# A nanobody against a DUF503 protein, edit by edit

The starting design is a 119-residue nanobody (VHH), modelled lying across the strands of its target, a DUF503 domain-containing protein from Anaerolineaceae.

Starting nanobody: EVQLVESGGGVVQPGGSLRLSCAASGSNYKFLIAAWYRQAPGKQRELVALIVDDEVIHSADSVKGRFTISRVNAKDTVYLQMNSLRPEDTALYYCYMARVSIRGKSEYWGQGTLVTVSS

Target: MVIGILTLHIEIPGCRSLKEKRSQIKPVLTRLHREFNLSTAELDLQDHRSQAVIGAALLTSDRNVAQASLMNVLTYFENHWPDLPVLQHQIELI

Folding the sequences together gives this model.
């Protein structure tokens, strides 16, 4: 069994408060969780008003499947939230 | 330095219960990933249960309905409640925790706690 984790460092342009940021991020986490049946969470920068680090985690038997599935999540995010630029991404396999 | 300390293992009769706990010391942050693994003599280490953030995302088929992973939000402590224990559950049980960031991952393993189920 392999745990795959996609980490997205994103910008939320024009966001001025942590409450506003969370209201923007929560629908993203919910949509990714539902669409791909994987766990999602905010991983870092919880105190940053206009940036976030979010994660998506899945469990599979194949490292190549994990990698490919997480790349699909990244592509989906970029297509559905072009107004939230991806500054960096990382895929970790455990 | 982060260290994971397991406790709660021991000898129990079939049908009995044990609660394993794992505490992280030397850390002021919550780990995204926590899991329990086990290794029986002559076998490979297997994933028993996995929790990501506060969501249980996996339990091994052999323990489904009998074992429950949980965590305490205010503490870096993870539990494995083991009910209806069977002789085949005899193994060394390992706590695993990981934090993941944009720059990589940090992983930690406990030394293991022995669970013996015998009549």

Every structure and outcome here comes from prediction rather than measurement. Numbering is sequential along each chain and follows no antibody scheme.

The binder's Ile33, Leu47, Leu50, His58 and Val100 cover a hydrophobic patch formed by target Ile3, Ile5 and Leu59, while its Leu32 meets target Leu43. CDR2 also lies along target Ser39, Ala41 and Ala57, and CDR3 stretches from target Thr7 and His9 to Glu92 and Ile94.

Each step edits the reference, meaning the best design so far, and is compared with it.

## 1. What does S101T do?

Computed binding stays about level, and the reference is unchanged. Ser101 in CDR3 only grazes target Thr7. Threonine adds a methyl group and also brushes target Asp44 and Gln90, but forms no firm contact.

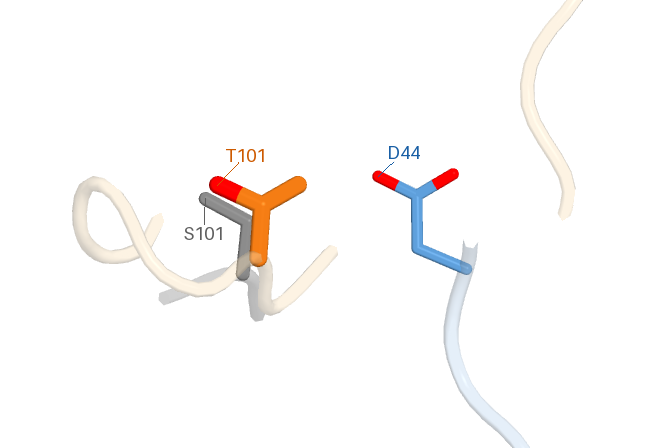
S101T beside target Asp44, with the old side chain gray, the new one orange and the target's residues blue. The close-ups each come from a single predicted structure, whose polar contacts are dashed; a bond that most other predictions lack is treated as absent in the text.

## 2. How do V52I, D53E, I102P and G104P fare together?

The design comes out far behind in the prediction and is dropped. In the reference, binder Val52 rests on target Ser39 and Ala57, Asp53 on target Ala41, and Ile102 on target Thr7, His9, Gln88 and His89. Binder Gly104 skims target Glu92.

The variant cannot be placed reliably on the target. Two prolines may distort CDR3 by restricting its backbone, but no single edit can be blamed.

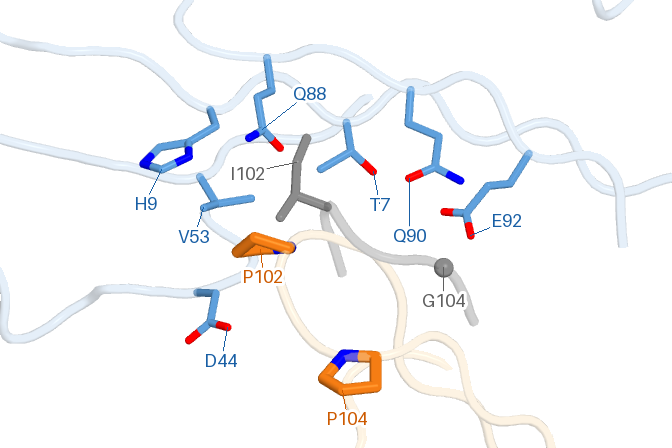
I102P and G104P with target Thr7, His9, Gln88, Gln90 and Glu92.

## 3. What follows from L32I, I33S, E55T and I102T?

Computed binding goes down sharply, so the reference stays. Before the edits, binder Leu32 meets target Leu43, Ile33 covers target Ile3 and Ile5, Glu55 hydrogen-bonds to target Ser39, and Ile102 sits by target Thr7 and His9.

No dependable bound arrangement emerges afterwards. Replacing two isoleucines with smaller polar residues plausibly removes useful nonpolar surface, though the other edits may contribute.

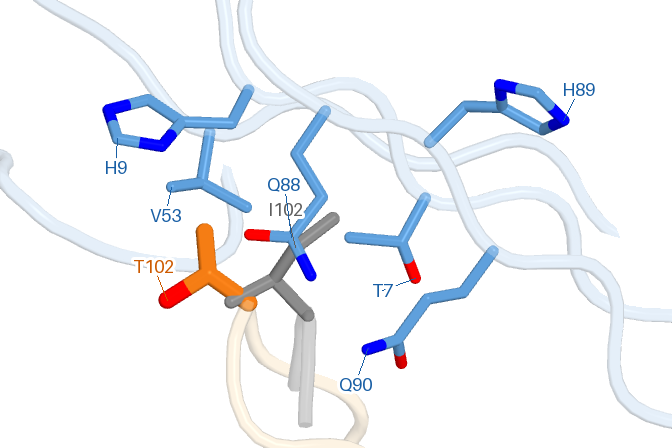
I102T among target Thr7, His9, Val53, Gln88, His89 and Gln90.

## 4. What happens with Y96W?

The variant is a poorer predicted binder and is set aside. Binder Tyr96 leans on target Ile94, and tryptophan keeps that contact while reaching target Ile3. Binder Arg99 gains a salt bridge to target Asp44, but binder Ile33 loses target Ile3. The larger ring may crowd a neighbour that already fits well.

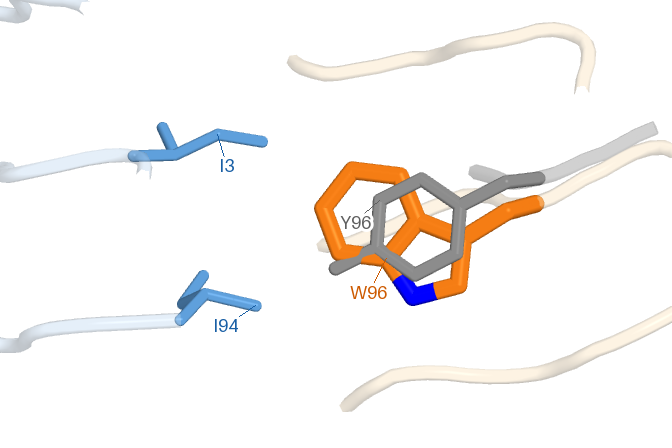
Y96W next to target Ile3 and Ile94.

## 5. Where do D53N, I57Y, G104L and K105L leave the design?

It underperforms badly in silico, and none of the edits is kept. In the reference, binder Asp53 contacts target Ala41, while Ile57 and Gly104 lightly touch target Ser39 and Glu92, respectively. Binder Lys105 lies against target Glu92 and Ile94 and hydrogen-bonds to the backbone of target Leu93.

With no trustworthy model of the new complex, the contacts cannot identify the cause.

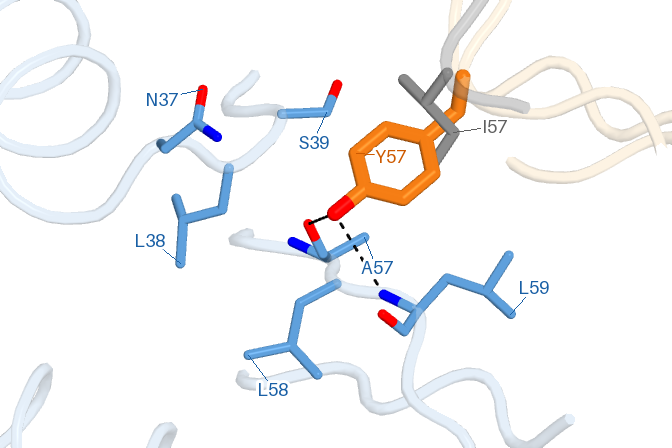
I57Y near target Asn37, Leu38, Ser39, Ala57, Leu58 and Leu59.

## 6. What is the effect of S101Y, I102F, G104F and K105S?

Computed binding goes down, and the reference holds. Binder Tyr101 gains a hydrogen bond to target Asp44. Phe102 keeps the isoleucine's partners and adds target Val53, and both it and binder Arg103 form backbone hydrogen bonds to target Gln90.

However, binder Phe104 finds no lasting partner, and Ser105 gives up the lysine's contacts with target residues 92 to 94. That loss may outweigh the gains, although the edits are not tested separately.

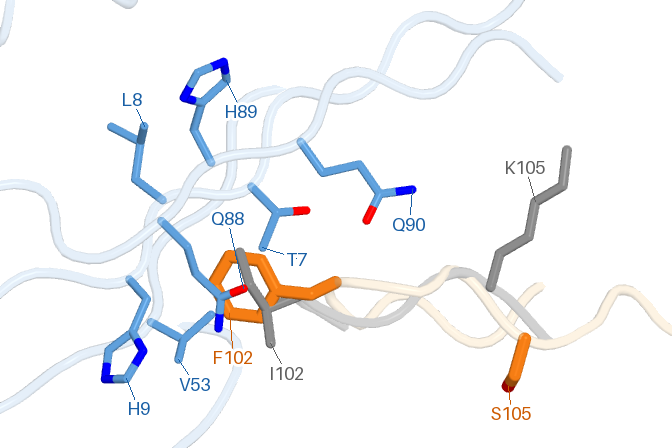
I102F and K105S with target Thr7, His9, Val53, Gln88, His89 and Gln90.

## 7. How does R99H compare?

The prediction is essentially a tie, so the edit is not adopted at this step. Binder Arg99 only brushes target Asp44, and histidine makes no stable contact. There seems to be little here to lose.

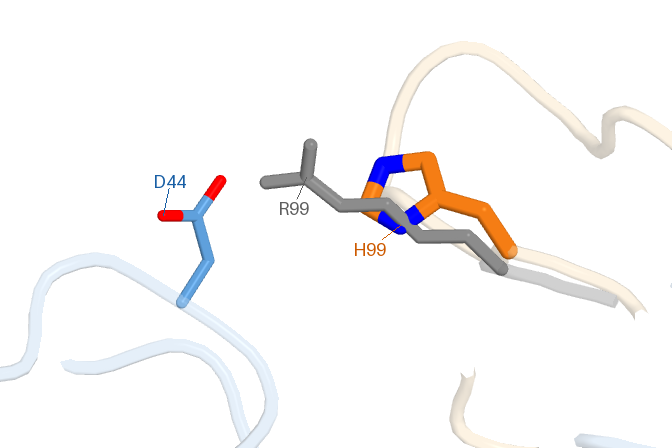
R99H beside target Asp44.

## 8. What comes of I33G?

This is a far poorer predicted binder, and it is discarded. Ile33 in CDR1 sits against target Ile3 and Ile5, and with glycine there the nanobody has no reliable placement. Because the edit is made alone, the effect belongs to this position. Glycine probably leaves a gap over the hydrophobic patch and may also loosen the binder's backbone.

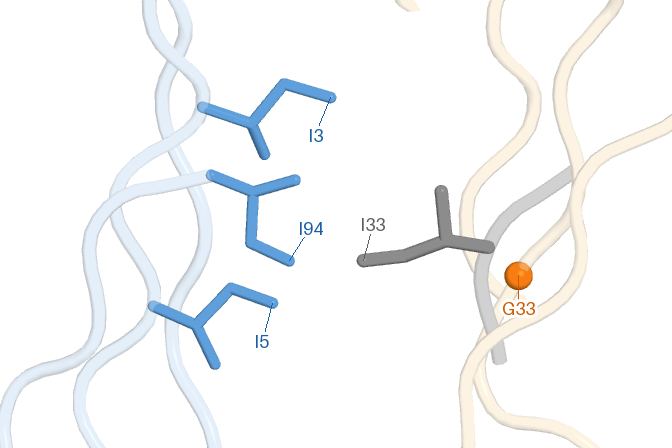
I33G with target Ile3, Ile5 and Ile94.

## 9. How does L50W fare?

It comes out behind in the prediction, and leucine stays. At binder position 50, both side chains contact target Ile3 and Leu59. With tryptophan, though, binder Ile33, Val52 and Lys105 lose target Ile3, Ala57 and Ile94, respectively. As in step 4, extra bulk near target Ile3 appears to disturb the surrounding fit.

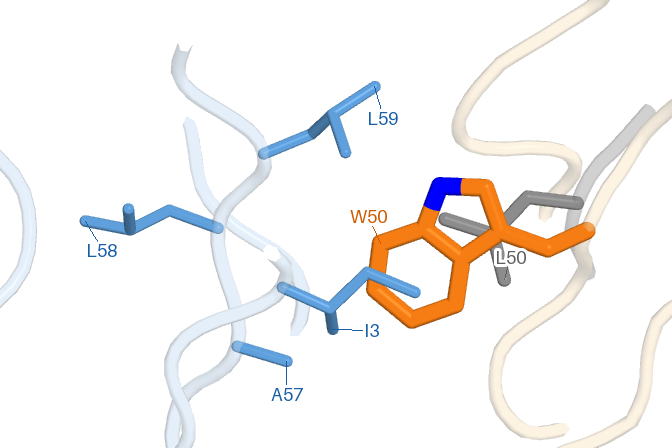
L50W with target Ile3, Ala57, Leu58 and Leu59.

## 10. What does K105A do?

Computed binding goes up, and this design becomes the reference. The lysine's hydrogen bond to the backbone of target Leu93 gives way to a backbone hydrogen bond from Ala105 to target Glu92, and contact with target Ile94 remains. Binder Val100 gains target Leu43, while binder Tyr96 and Ile102 slip off target Ile94 and His89, respectively.

A short side chain may let the CDR3 backbone settle against the target strand. Serine makes no such contacts in step 6, but it comes with other loop edits.

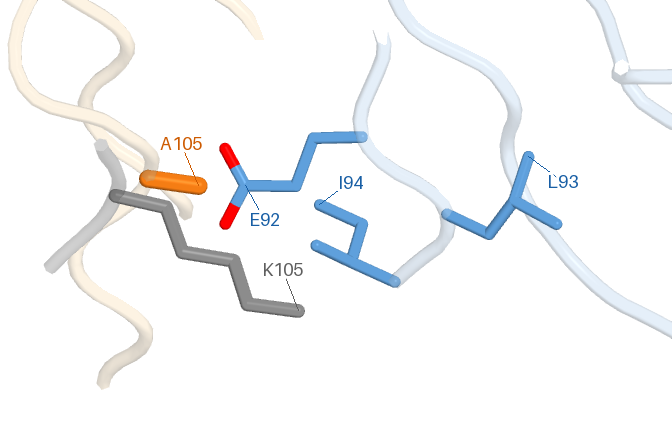
K105A alongside target Glu92, Leu93 and Ile94.

## 11. What happens with D53F?

The variant outperforms the reference in silico and replaces it, so D53F joins K105A. Binder Asp53 rests only on target Ala41. Phenylalanine spreads over target Ser39, Thr40, Ala41, Leu43, Gly55, Ala56 and Ala57.

The small alanines and glycine probably leave a shallow, largely nonpolar hollow on these strands. A flat ring can cover such a surface, whereas a carboxylate is costly to bury there.

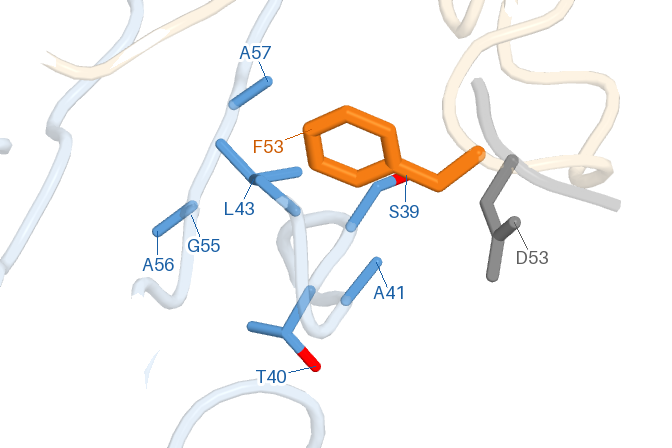
D53F with target Ser39, Thr40, Ala41, Leu43, Gly55, Ala56 and Ala57.

## 12. What is the effect of E107H?

The result is a poorer predicted binder, so glutamate is retained. Binder Glu107 lies against target Ile94, which histidine hardly reaches. Binder Ala105 now presses on target Glu92 but loses its backbone hydrogen bond to it, suggesting a shift in CDR3. In CDR2, Glu55 also loses a hydrogen bond that the reference makes to target His33.

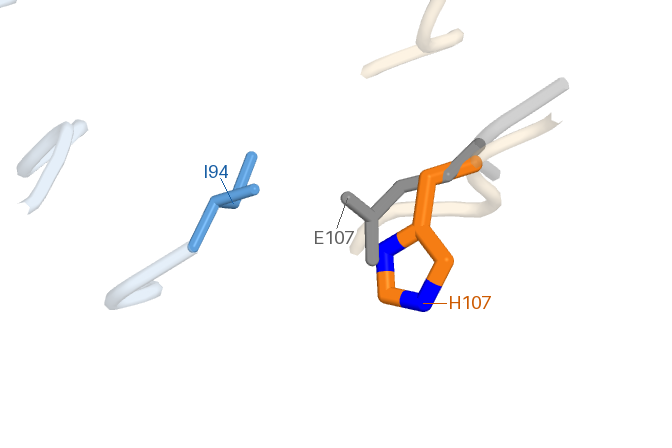
E107H beside target Ile94.

## 13. How does N28T compare?

Computed binding is practically unchanged, and the reference stands. Neither asparagine nor threonine at this CDR1 position holds a contact with the target, which fits the neutral result.

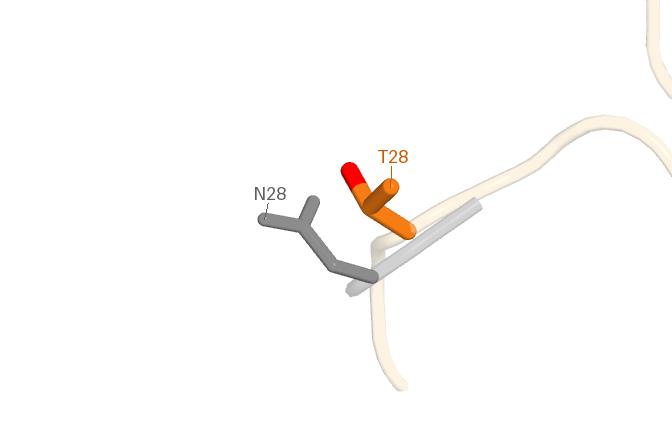
N28T, with no target residue near enough to draw.

## 14. What follows from E55D, I102V, R103S and E107H?

The combination underperforms in silico and is not kept. The shorter binder Asp55 still hydrogen-bonds to target Ser39 but no longer to His33. Val102 contacts target Thr7, His9 and Gln88 without reaching His89, and Ser103, like the arginine, only skims target Gln90.

This time binder His107 stays on target Ile94 and hydrogen-bonds to Glu92, and binder Tyr96 regains Ile94. Yet binder Ala105 loses both that isoleucine and its backbone hydrogen bond, and binder Ile33 loses target Ile3. Step 12 makes E107H a plausible contributor, but the share of the other edits is unknown.

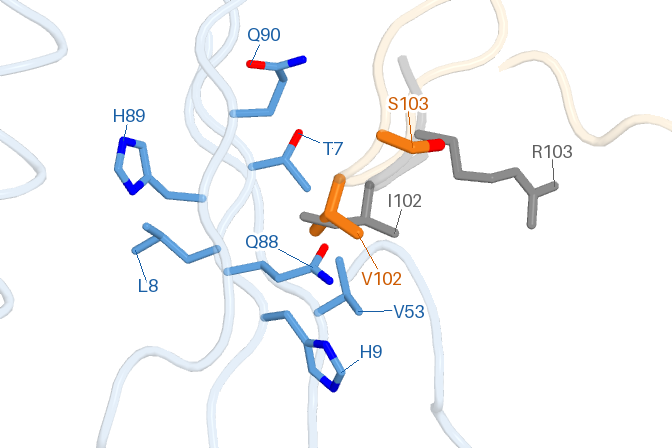
I102V and R103S with target Thr7, His9, Gln88, His89 and Gln90.

## 15. What comes of F53V?

Computed binding goes down, and Phe53 stays. Where the binder's ring spans neighbouring target strands, valine merely grazes target Thr40 and Ala41. Binder Glu55 also loses its hydrogen bond to target His33. Valine is hydrophobic but seems too short to cover this surface.

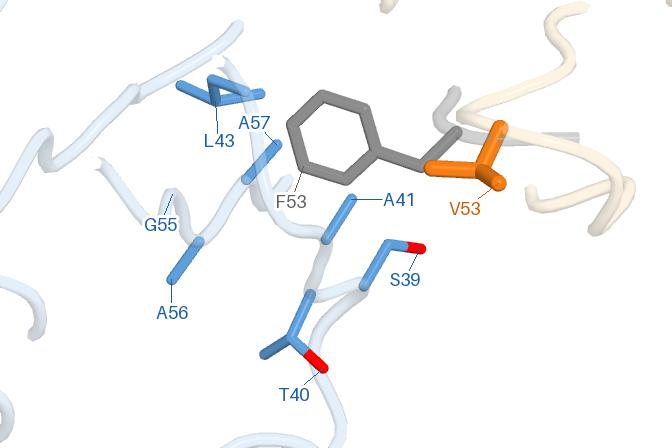
F53V with target Ser39, Thr40, Ala41, Leu43, Gly55, Ala56 and Ala57.

## 16. How do K30R, H58Y, R99H and R103S fare together?

The design comes out ahead in the prediction, and all four edits enter the reference. Binder Tyr58 keeps the histidine's contact with target Leu59 and extends to target Met1. Binder Arg30 lightly touches target Glu42, Leu43 and Gln46, where lysine has no regular partner. Binder position 99 still lacks a stable contact, and position 103 still only brushes target Gln90.

Wider hydrophobic coverage by tyrosine, or arginine's charge near the glutamate, could explain the gain, but neither edit is isolated.

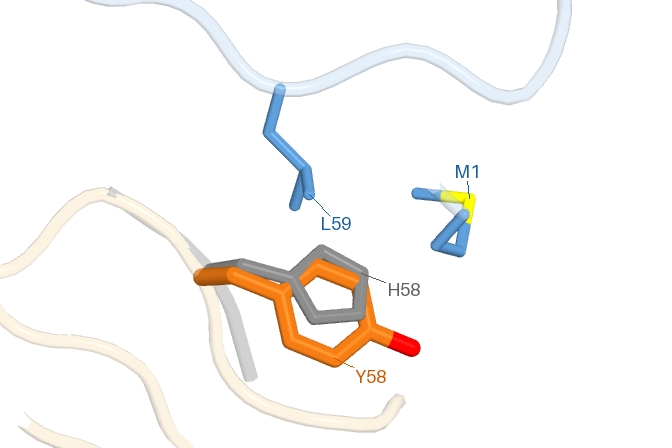
H58Y with target Met1 and Leu59.

## 17. What does F53L do?

It puts the design far behind in the prediction, and the reference is kept. Of the ring's partners, binder Leu53 retains only target Ala41, and the hydrogen bond from binder Glu55 to target His33 disappears again. Together with step 15, this suggests that the site rewards a broad, flat ring more than hydrophobicity alone.

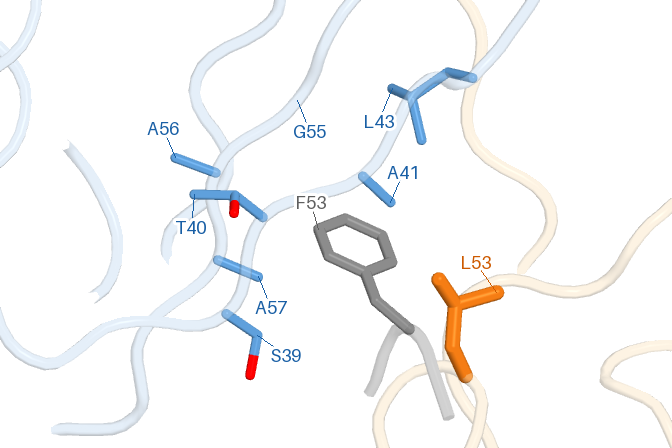
F53L with target Ser39, Thr40, Ala41, Leu43, Gly55, Ala56 and Ala57.

## The resulting design

The best design overall comes from step 16 and carries K30R, D53F, H58Y, R99H, R103S and K105A. It is a far better predicted binder than the start, and its interface is modelled with confidence.

Final nanobody: EVQLVESGGGVVQPGGSLRLSCAASGSNYRFLIAAWYRQAPGKQRELVALIVFDEVIYSADSVKGRFTISRVNAKDTVYLQMNSLRPEDTALYYCYMAHVSISGASEYWGQGTLVTVSS

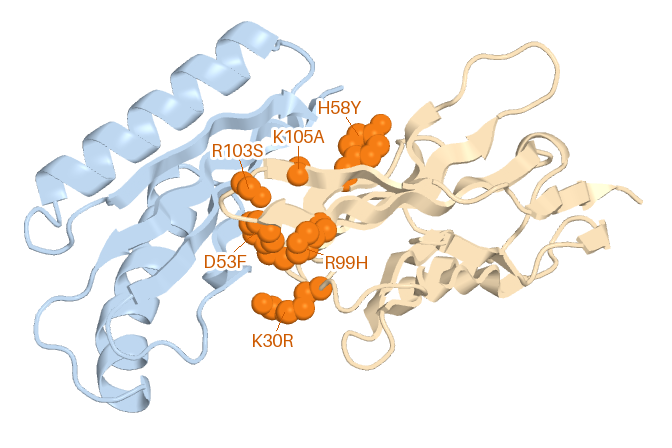
The whole final complex, with the target pale blue, the binder pale orange and the side chains that differ from the start as orange spheres.

## What this target wants from a binder

The predictions favor closely fitted nonpolar side chains across the target's strands. Single edits support phenylalanine at binder position 53, over target Ala41, Gly55 and Ala57. They also support Ile33 on target Ile3 and Ile5, and Leu50 on target Ile3 and Leu59. Beside target Glu92 and Ile94, they favor binder Ala105, with its backbone hydrogen bond, and Glu107.

Binder Leu32, Leu47, Val52, Tyr58, Val100 and Ile102 complete the modelled packing, and Glu55 hydrogen-bonds to target His33 and Ser39, although none of these positions is tested alone. The single edits at binder positions 28, 99 and 101 make little difference.

The predictions argue against removing the side chain at binder position 33, placing tryptophan at 50 or 96, putting histidine at 107, or trading the ring at 53 for valine or leucine. Prolines in CDR3 are suspect too, on weaker evidence. Judge each new contact together with what the neighbouring residues lose.